Scientist: The surface this nanobody covers is a patch of loops on a RidA family protein from Fusobacterium.

The target sequence is: MKKIVYNVPENTRMTFPFSHAAEADGVIYLSGQPSMNLATGEFIDGNFEEQFEQCFKNLEAVLKAAELDNSNVIKCTVFLTDMRDFPLMNELYKKKFKNPYPARSCFSVTGLPMGAKVEIEMIAKR

The starting nanobody is: QVQLQESGGGLVQPGGSLRLSCAASGTISLLSLLGWYRQAPGKERELVASILGDDMTAYAESVEGRFTISRDNVKNTLYLQMNSLKPEDTAMYYCRDQLAKSWGQGTQVTVSS

Numbering runs sequentially along each chain, without an antibody scheme. How does the binder sit?

Colleague: Its CDR1 and CDR3 meet the target loop around Met114, CDR2 lies along target Arg13 to Phe18, and its framework touches target Arg13 and Glu42. All structures and outcomes here are computed, not measured. Each mutant is made from, and compared with, the best binder so far, the incumbent.

Scientist: How would you classify the effect of Leu99Ile, in CDR3?

Colleague: Predicted binding is essentially unchanged. Leucine grazes target Met114 and Gly115, while isoleucine rests against Met114. That snugger fit brings no clear benefit, so leucine stays.

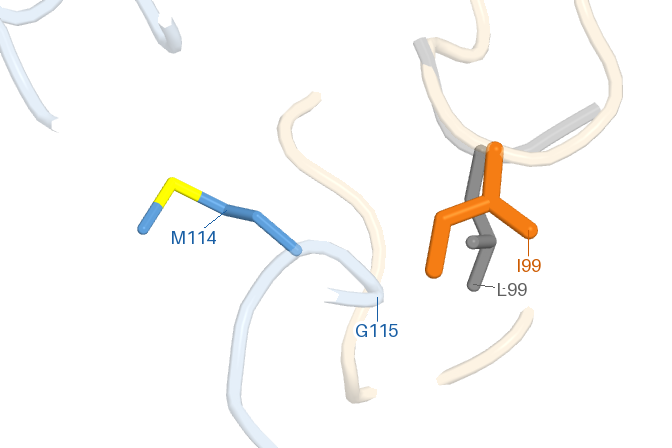
Leu99Ile is shown by target Met114 and Gly115, with the old side chain gray, the new one orange and target residues blue. Only one of the repeated predictions is pictured each time, with dashes for its possible hydrogen bonds; the text counts only contacts that most of the models share.

Scientist: Does Tyr59Trp, in CDR2, make the binder stick better?

Colleague: Yes, predicted binding improves. Tyrosine only brushes target Arg13. Tryptophan lies across Arg13, Met14 and Thr15, and its backbone hydrogen-bonds to Arg13. Binder Asp55 and Thr57 also gain backbone bonds to target Thr15. The larger ring probably seats CDR2 against this loop. The incumbent now carries Trp59.

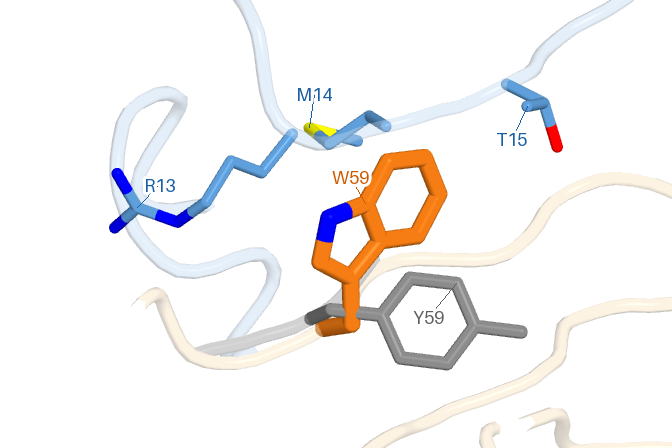
Tyr59Trp is shown with target Arg13, Met14 and Thr15.

Scientist: Does combining Leu31Gly in CDR1 with Trp59Tyr and Leu99Thr strengthen or weaken binding?

Colleague: It is predicted to weaken it greatly. Glycine keeps the backbone bond to target Met114, but threonine scarcely reaches that residue, and tyrosine gives up the packing on target Arg13 to Thr15. Undoing the tryptophan probably explains part of the loss.

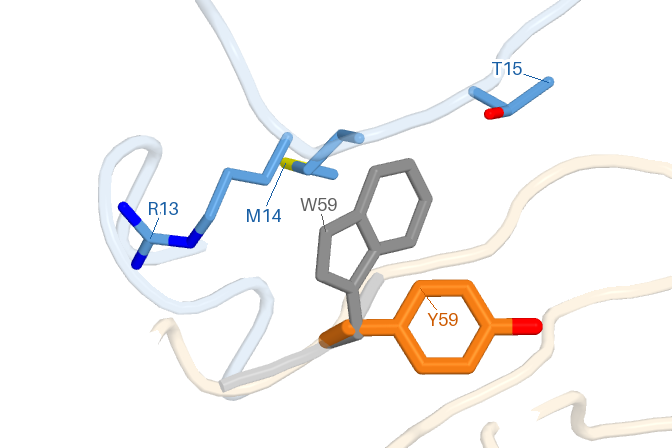
Trp59Tyr is shown against target Arg13, Met14 and Thr15.

Scientist: Would Trp59Ile with Gln98Val, in CDR3, bind better or worse than the incumbent?

Colleague: Much worse, by prediction. Isoleucine still contacts target Arg13 but misses Met14 and Thr15. Valine touches target Phe43, yet lacks the amide with which glutamine bonds to the Met114 backbone. Either loss could matter.

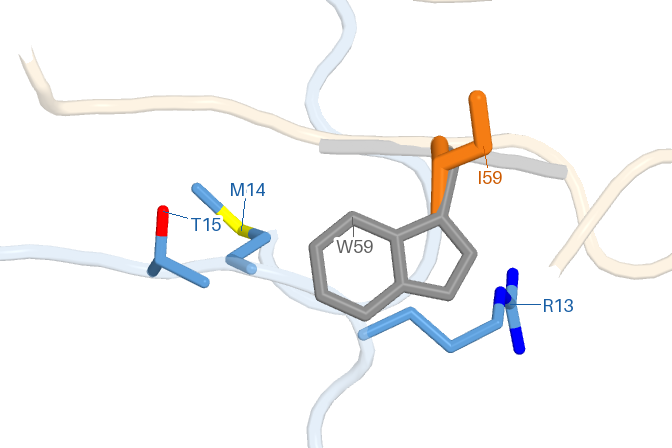
Trp59Ile appears beside target Arg13, Met14 and Thr15.

Scientist: What's the verdict on Leu30Arg with Leu31Asn, both in CDR1?

Colleague: Favourable: modelled binding improves, and both join the incumbent. Asparagine keeps leucine's backbone bond to target Met114, adds side-chain hydrogen bonds to the backbone of Leu112 and Met114, and sits against Pro113. Position 30 has no lasting contact either way, so asparagine is the likelier contributor, though neither is tested alone.

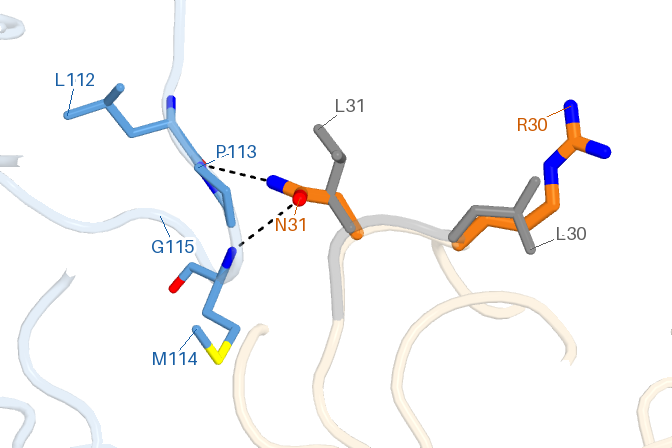
Leu31Asn and Leu30Arg are shown with target Leu112 through Gly115.

Scientist: How would you classify Leu52Ile, in CDR2, with Trp59Tyr?

Colleague: Predicted binding decreases. Isoleucine keeps leucine's contact with target Met114 and adds Phe16, but tyrosine hardly reaches target Arg13. The missing tryptophan plausibly outweighs the extra packing.

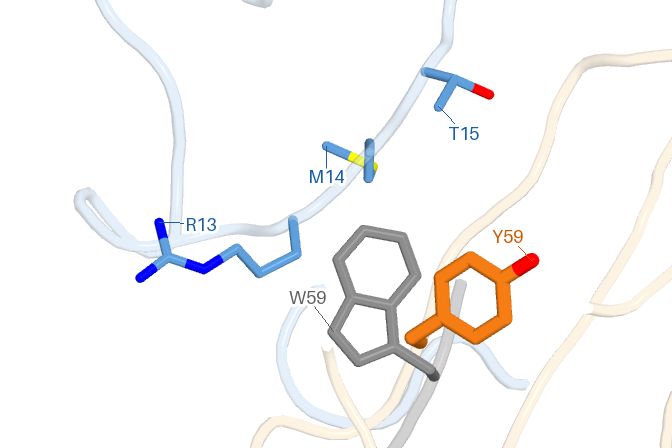
Trp59Tyr is drawn with target Arg13, Met14 and Thr15.

Scientist: Does Leu33Tyr in CDR1, with Leu52Val and Asp55Arg in CDR2, improve binding?

Colleague: No, predicted binding is far worse, and no reliable pose emerges. In the incumbent, Leu33 nestles against target Met36 and Met114, Leu52 touches Met114, and the Asp55 backbone bonds to target Thr15. Tyrosine might crowd the methionines, but without a pose that is speculation.

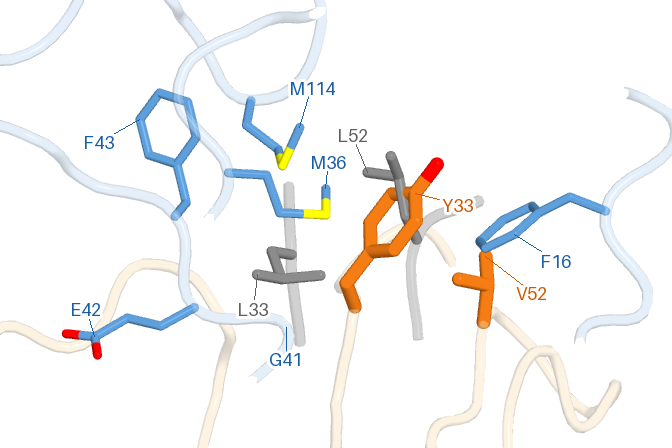
Leu33Tyr and Leu52Val are shown near target Phe16, Met36, Phe43 and Met114.

Scientist: Is Leu52Val with Gln98Asp predicted to strengthen or weaken binding?

Colleague: To weaken it sharply. Valine retains the contact with target Met114. Aspartate loses glutamine's bond to the Met114 backbone and most of its contact with target Phe43. A shorter, charged side chain lacking an amide donor seems ill suited here, though valine may contribute.

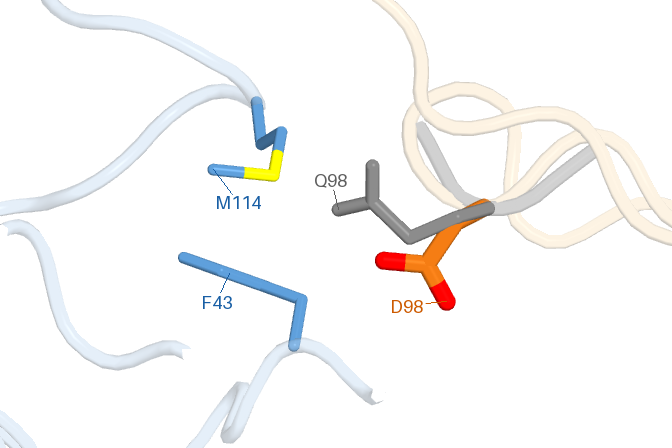
Gln98Asp is shown with target Phe43 and Met114.

Scientist: Would Asn31Lys, with Ser50Thr in CDR2 and Lys101Arg in CDR3, bind better or worse?

Colleague: Far worse, in the prediction. Lysine loses asparagine's hydrogen bonds to target Leu112 and Met114, and threonine loses serine's faint contact with target Gly41. Arginine turns a glancing contact with target Asp45 into a salt bridge, which apparently cannot compensate.

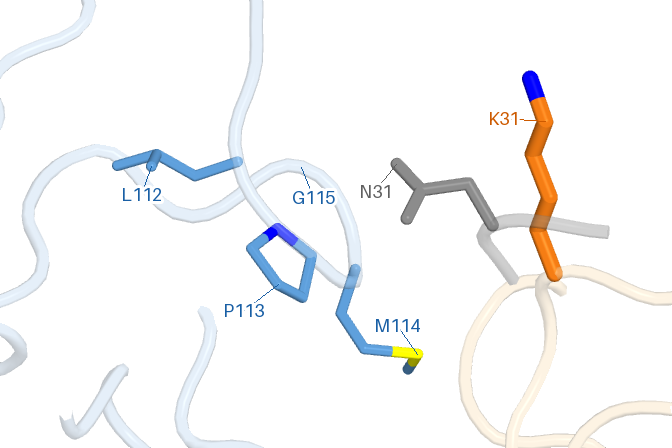
Asn31Lys appears beside target Leu112 through Gly115.

Scientist: What's the verdict on Ala58Leu, in CDR2?

Colleague: Neutral: computed binding holds about level. Alanine touches only target Met14, whereas leucine also reaches Phe16, Met36 and Gly41. There is evidently room, but hydrophobic filling alone seems to earn little. Alanine stays.

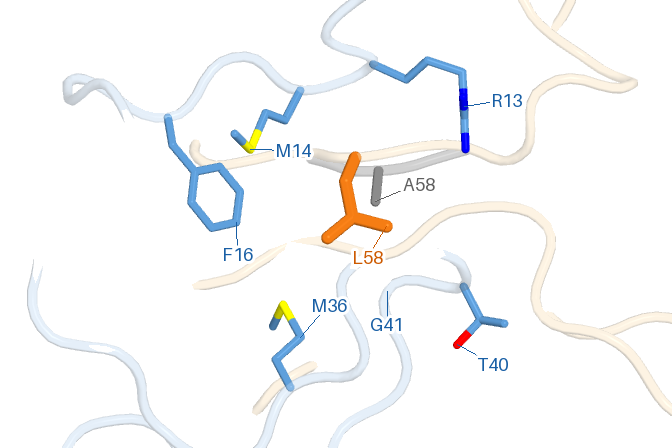
Ala58Leu is shown among target Met14, Phe16, Met36 and Gly41.

Scientist: How would you classify Met56Lys, in CDR2, with Trp59Tyr?

Colleague: Predicted binding decreases greatly, with no dependable pose. The incumbent's methionine covers target Phe16 and Pro17, a nonpolar surface where a charge is probably unwelcome. The tryptophan goes too, so the blame cannot be divided.

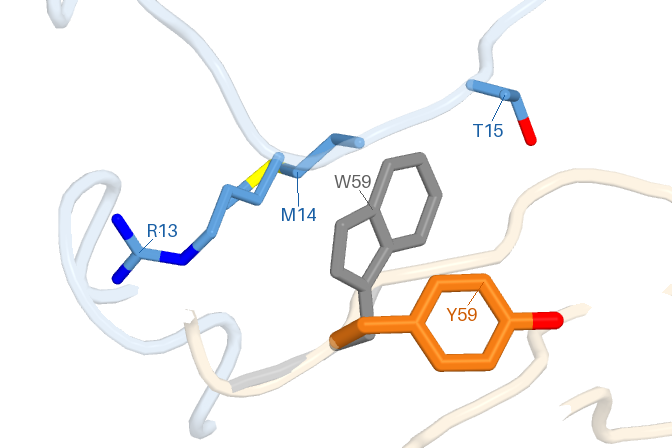
Trp59Tyr is shown by target Arg13 to Thr15, with the mutant laid onto the incumbent's pose.

Scientist: Does Asn31Leu with Trp59Tyr make the binder stick better?

Colleague: No, it is predicted to bind much worse. Leucine keeps only the backbone bond to target Met114, and tyrosine just skims target Arg13. This is the starting binder plus Arg30, which suggests that arginine cannot sustain the gains by itself.

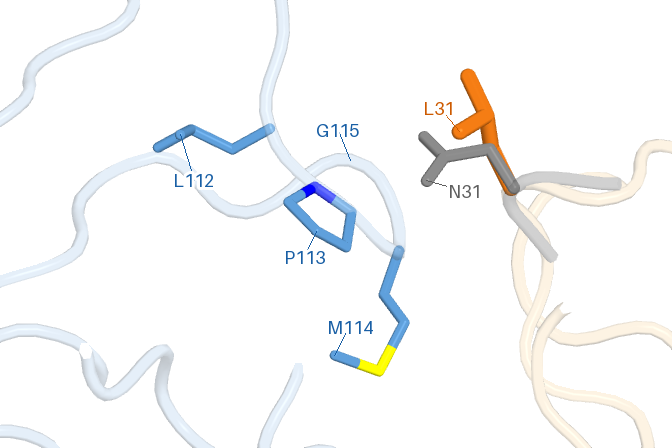
Asn31Leu is drawn with target Leu112 through Gly115.

Scientist: Does Ser50Ala strengthen or weaken binding?

Colleague: It is predicted to weaken it greatly. Serine merely grazes target Gly41 and alanine makes no lasting contact, so the contacts don't explain a loss this large. Serine may support the binder's own CDR2 shape in a way that alanine, and perhaps threonine, cannot.

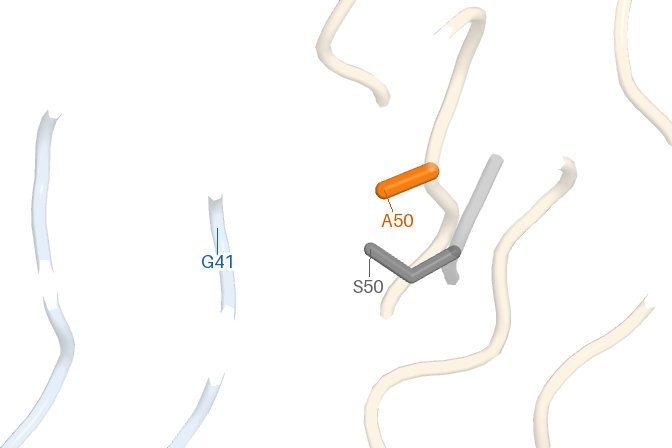
Ser50Ala is shown near target Gly41.

Scientist: Would Leu33Ile with Lys101Gly bind better or worse than the incumbent?

Colleague: Much worse, as modelled. Isoleucine keeps target Met36 and Met114 and adds Phe43, while glycine gives up a slight contact with target Asp45. Binder Gln98 also switches its hydrogen bond from the backbone of target Met114 to that of Phe43. That shift may matter, but its cause is unclear.

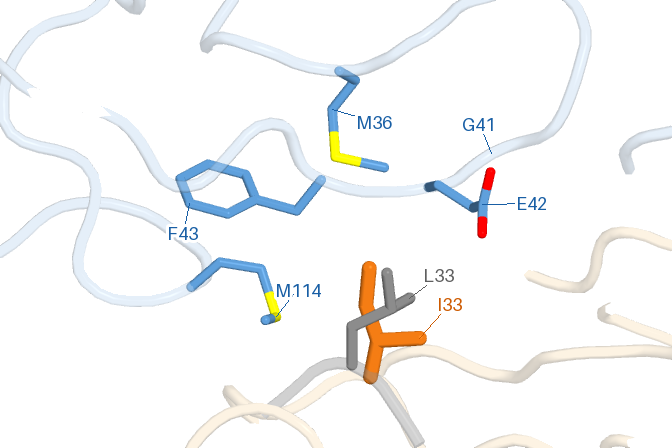
Leu33Ile is shown among target Met36, Phe43 and Met114.

Scientist: What's the verdict on Thr57Ile, in CDR2, with Trp59Tyr?

Colleague: Unfavourable, with weaker predicted binding. Isoleucine keeps the backbone pairing with target Thr15 but, lacking a hydroxyl, loses threonine's other bonds to it. Tyrosine makes no stable contact. Both probably loosen the hold on the same loop.

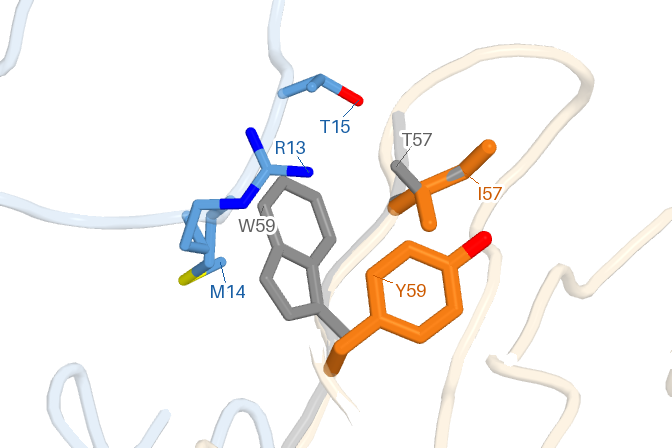
Thr57Ile and Trp59Tyr appear with target Arg13, Met14 and Thr15.

Scientist: How would you classify Leu52His, Ala58Tyr and Leu99Ile together?

Colleague: Predicted binding increases, and the incumbent takes all three. Histidine adds target Pro113 to the Met114 contact, and isoleucine settles against Met114. Where alanine touches only target Met14, tyrosine also packs against Arg13, Thr40 and Gly41, hydrogen-bonding to Arg13 and the Thr40 backbone. Since Ala58Leu and Leu99Ile are each neutral alone, tyrosine's polar bridge between loops is an appealing explanation, but histidine could contribute as much.

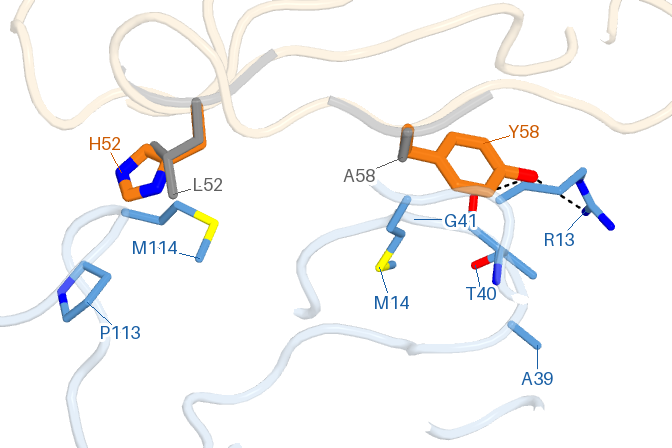
Ala58Tyr and Leu52His are shown with target Arg13, Met14, Thr40, Gly41, Pro113 and Met114.

Scientist: Does combining His52Asn, Thr57Pro and Tyr58Ala improve binding?

Colleague: No, predicted binding falls steeply, and no convincing pose remains. The mutant removes the rings that meet target Pro113 and Met114 and span Arg13 to Thr40. Proline also lacks a backbone NH, which could disrupt pairing with target Thr15.

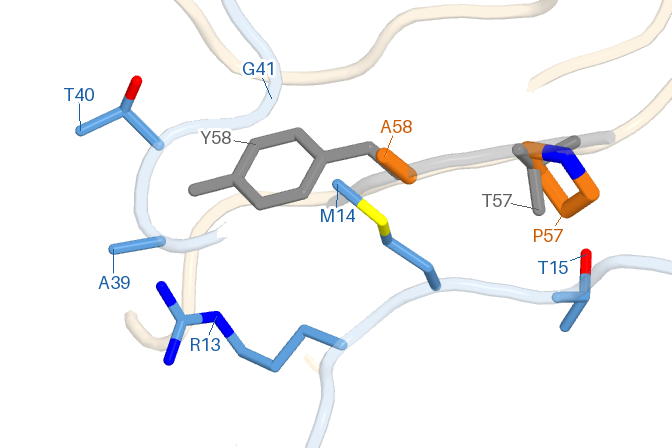
Tyr58Ala and Thr57Pro are shown near target Arg13, Thr15 and Thr40, with the mutant laid onto the incumbent's pose.

Scientist: Does Ile99Met with Lys101Phe strengthen or weaken binding?

Colleague: It is predicted to weaken it severely, leaving the pose uncertain. The incumbent's isoleucine rests on target Met114, and its lysine only brushes target Asp45. Those modest contacts don't account for the drop; CDR3 itself may change shape.

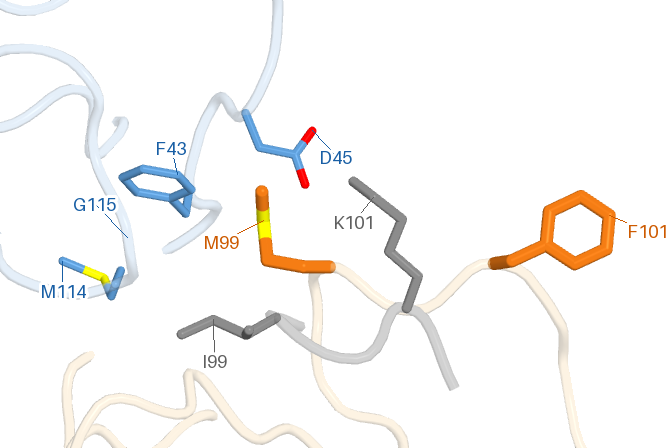
Ile99Met and Lys101Phe are shown near target Asp45 and Met114, with the mutant laid onto the incumbent's pose.

Scientist: Would His52Arg with Thr57Gly bind better or worse?

Colleague: Far worse, by prediction. Arginine only skims target Pro113 and Met114, where histidine packs, and glycine retains just the backbone pairing with target Thr15. Binder Asn31 also loses its bonds to target Met114, so the disturbance seems to spread into CDR1.

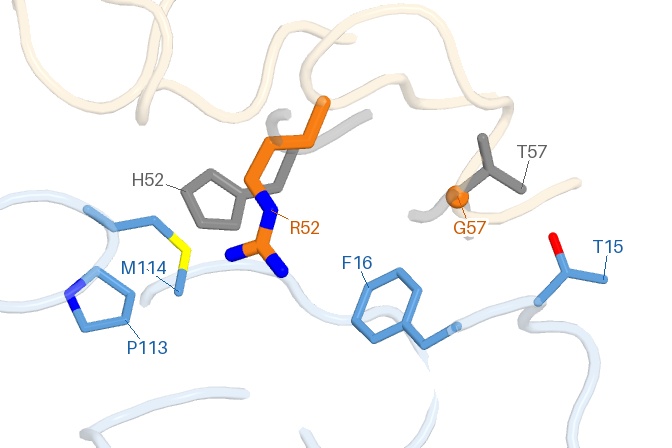
Thr57Gly and His52Arg are drawn with target Thr15, Phe16, Pro113 and Met114.

Scientist: Which design comes out best overall?

Colleague: The one carrying Leu30Arg, Leu31Asn, Leu52His, Ala58Tyr, Tyr59Trp and Leu99Ile. It is predicted to bind far better than the starting nanobody, with a confidently modelled interface.

Its sequence is: QVQLQESGGGLVQPGGSLRLSCAASGTISRNSLLGWYRQAPGKERELVASIHGDDMTYWAESVEGRFTISRDNVKNTLYLQMNSLKPEDTAMYYCRDQIAKSWGQGTQVTVSS

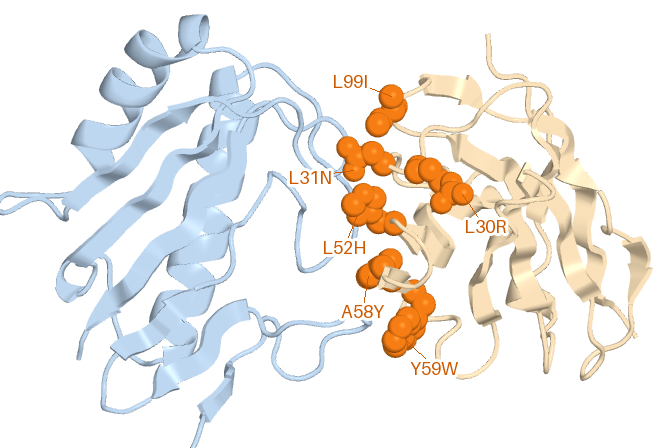
The whole final complex shows the target in pale blue and the binder in pale orange, with side chains that differ from the start as orange spheres.

Scientist: So what does this target want from a binder?

Colleague: The predictions favour a grip on two stretches. Along target Arg13 to Pro17, they favour the binder's broad Trp59 ring, the hydroxyl of Thr57 and nonpolar Met56, with Tyr58 bridging to the target's Thr40 loop. Around target Leu112 to Met114, they favour the amides of binder Asn31 and Gln98 bonding to the backbone, with Leu33, His52 and leucine or isoleucine at 99 packing against the methionine. Only Trp59 is isolated as a gain; the other preferences rest on combined substitutions.

They disfavour shrinking Trp59 or replacing Ser50, despite the serine's slight contact. Mutants that remove those amides or put a charge at binder positions 31, 52, 56 or 98 also fare badly. Extra hydrophobic contact or a peripheral salt bridge is no guarantee of a gain, so protect the hydrogen bonds to the target's loops first.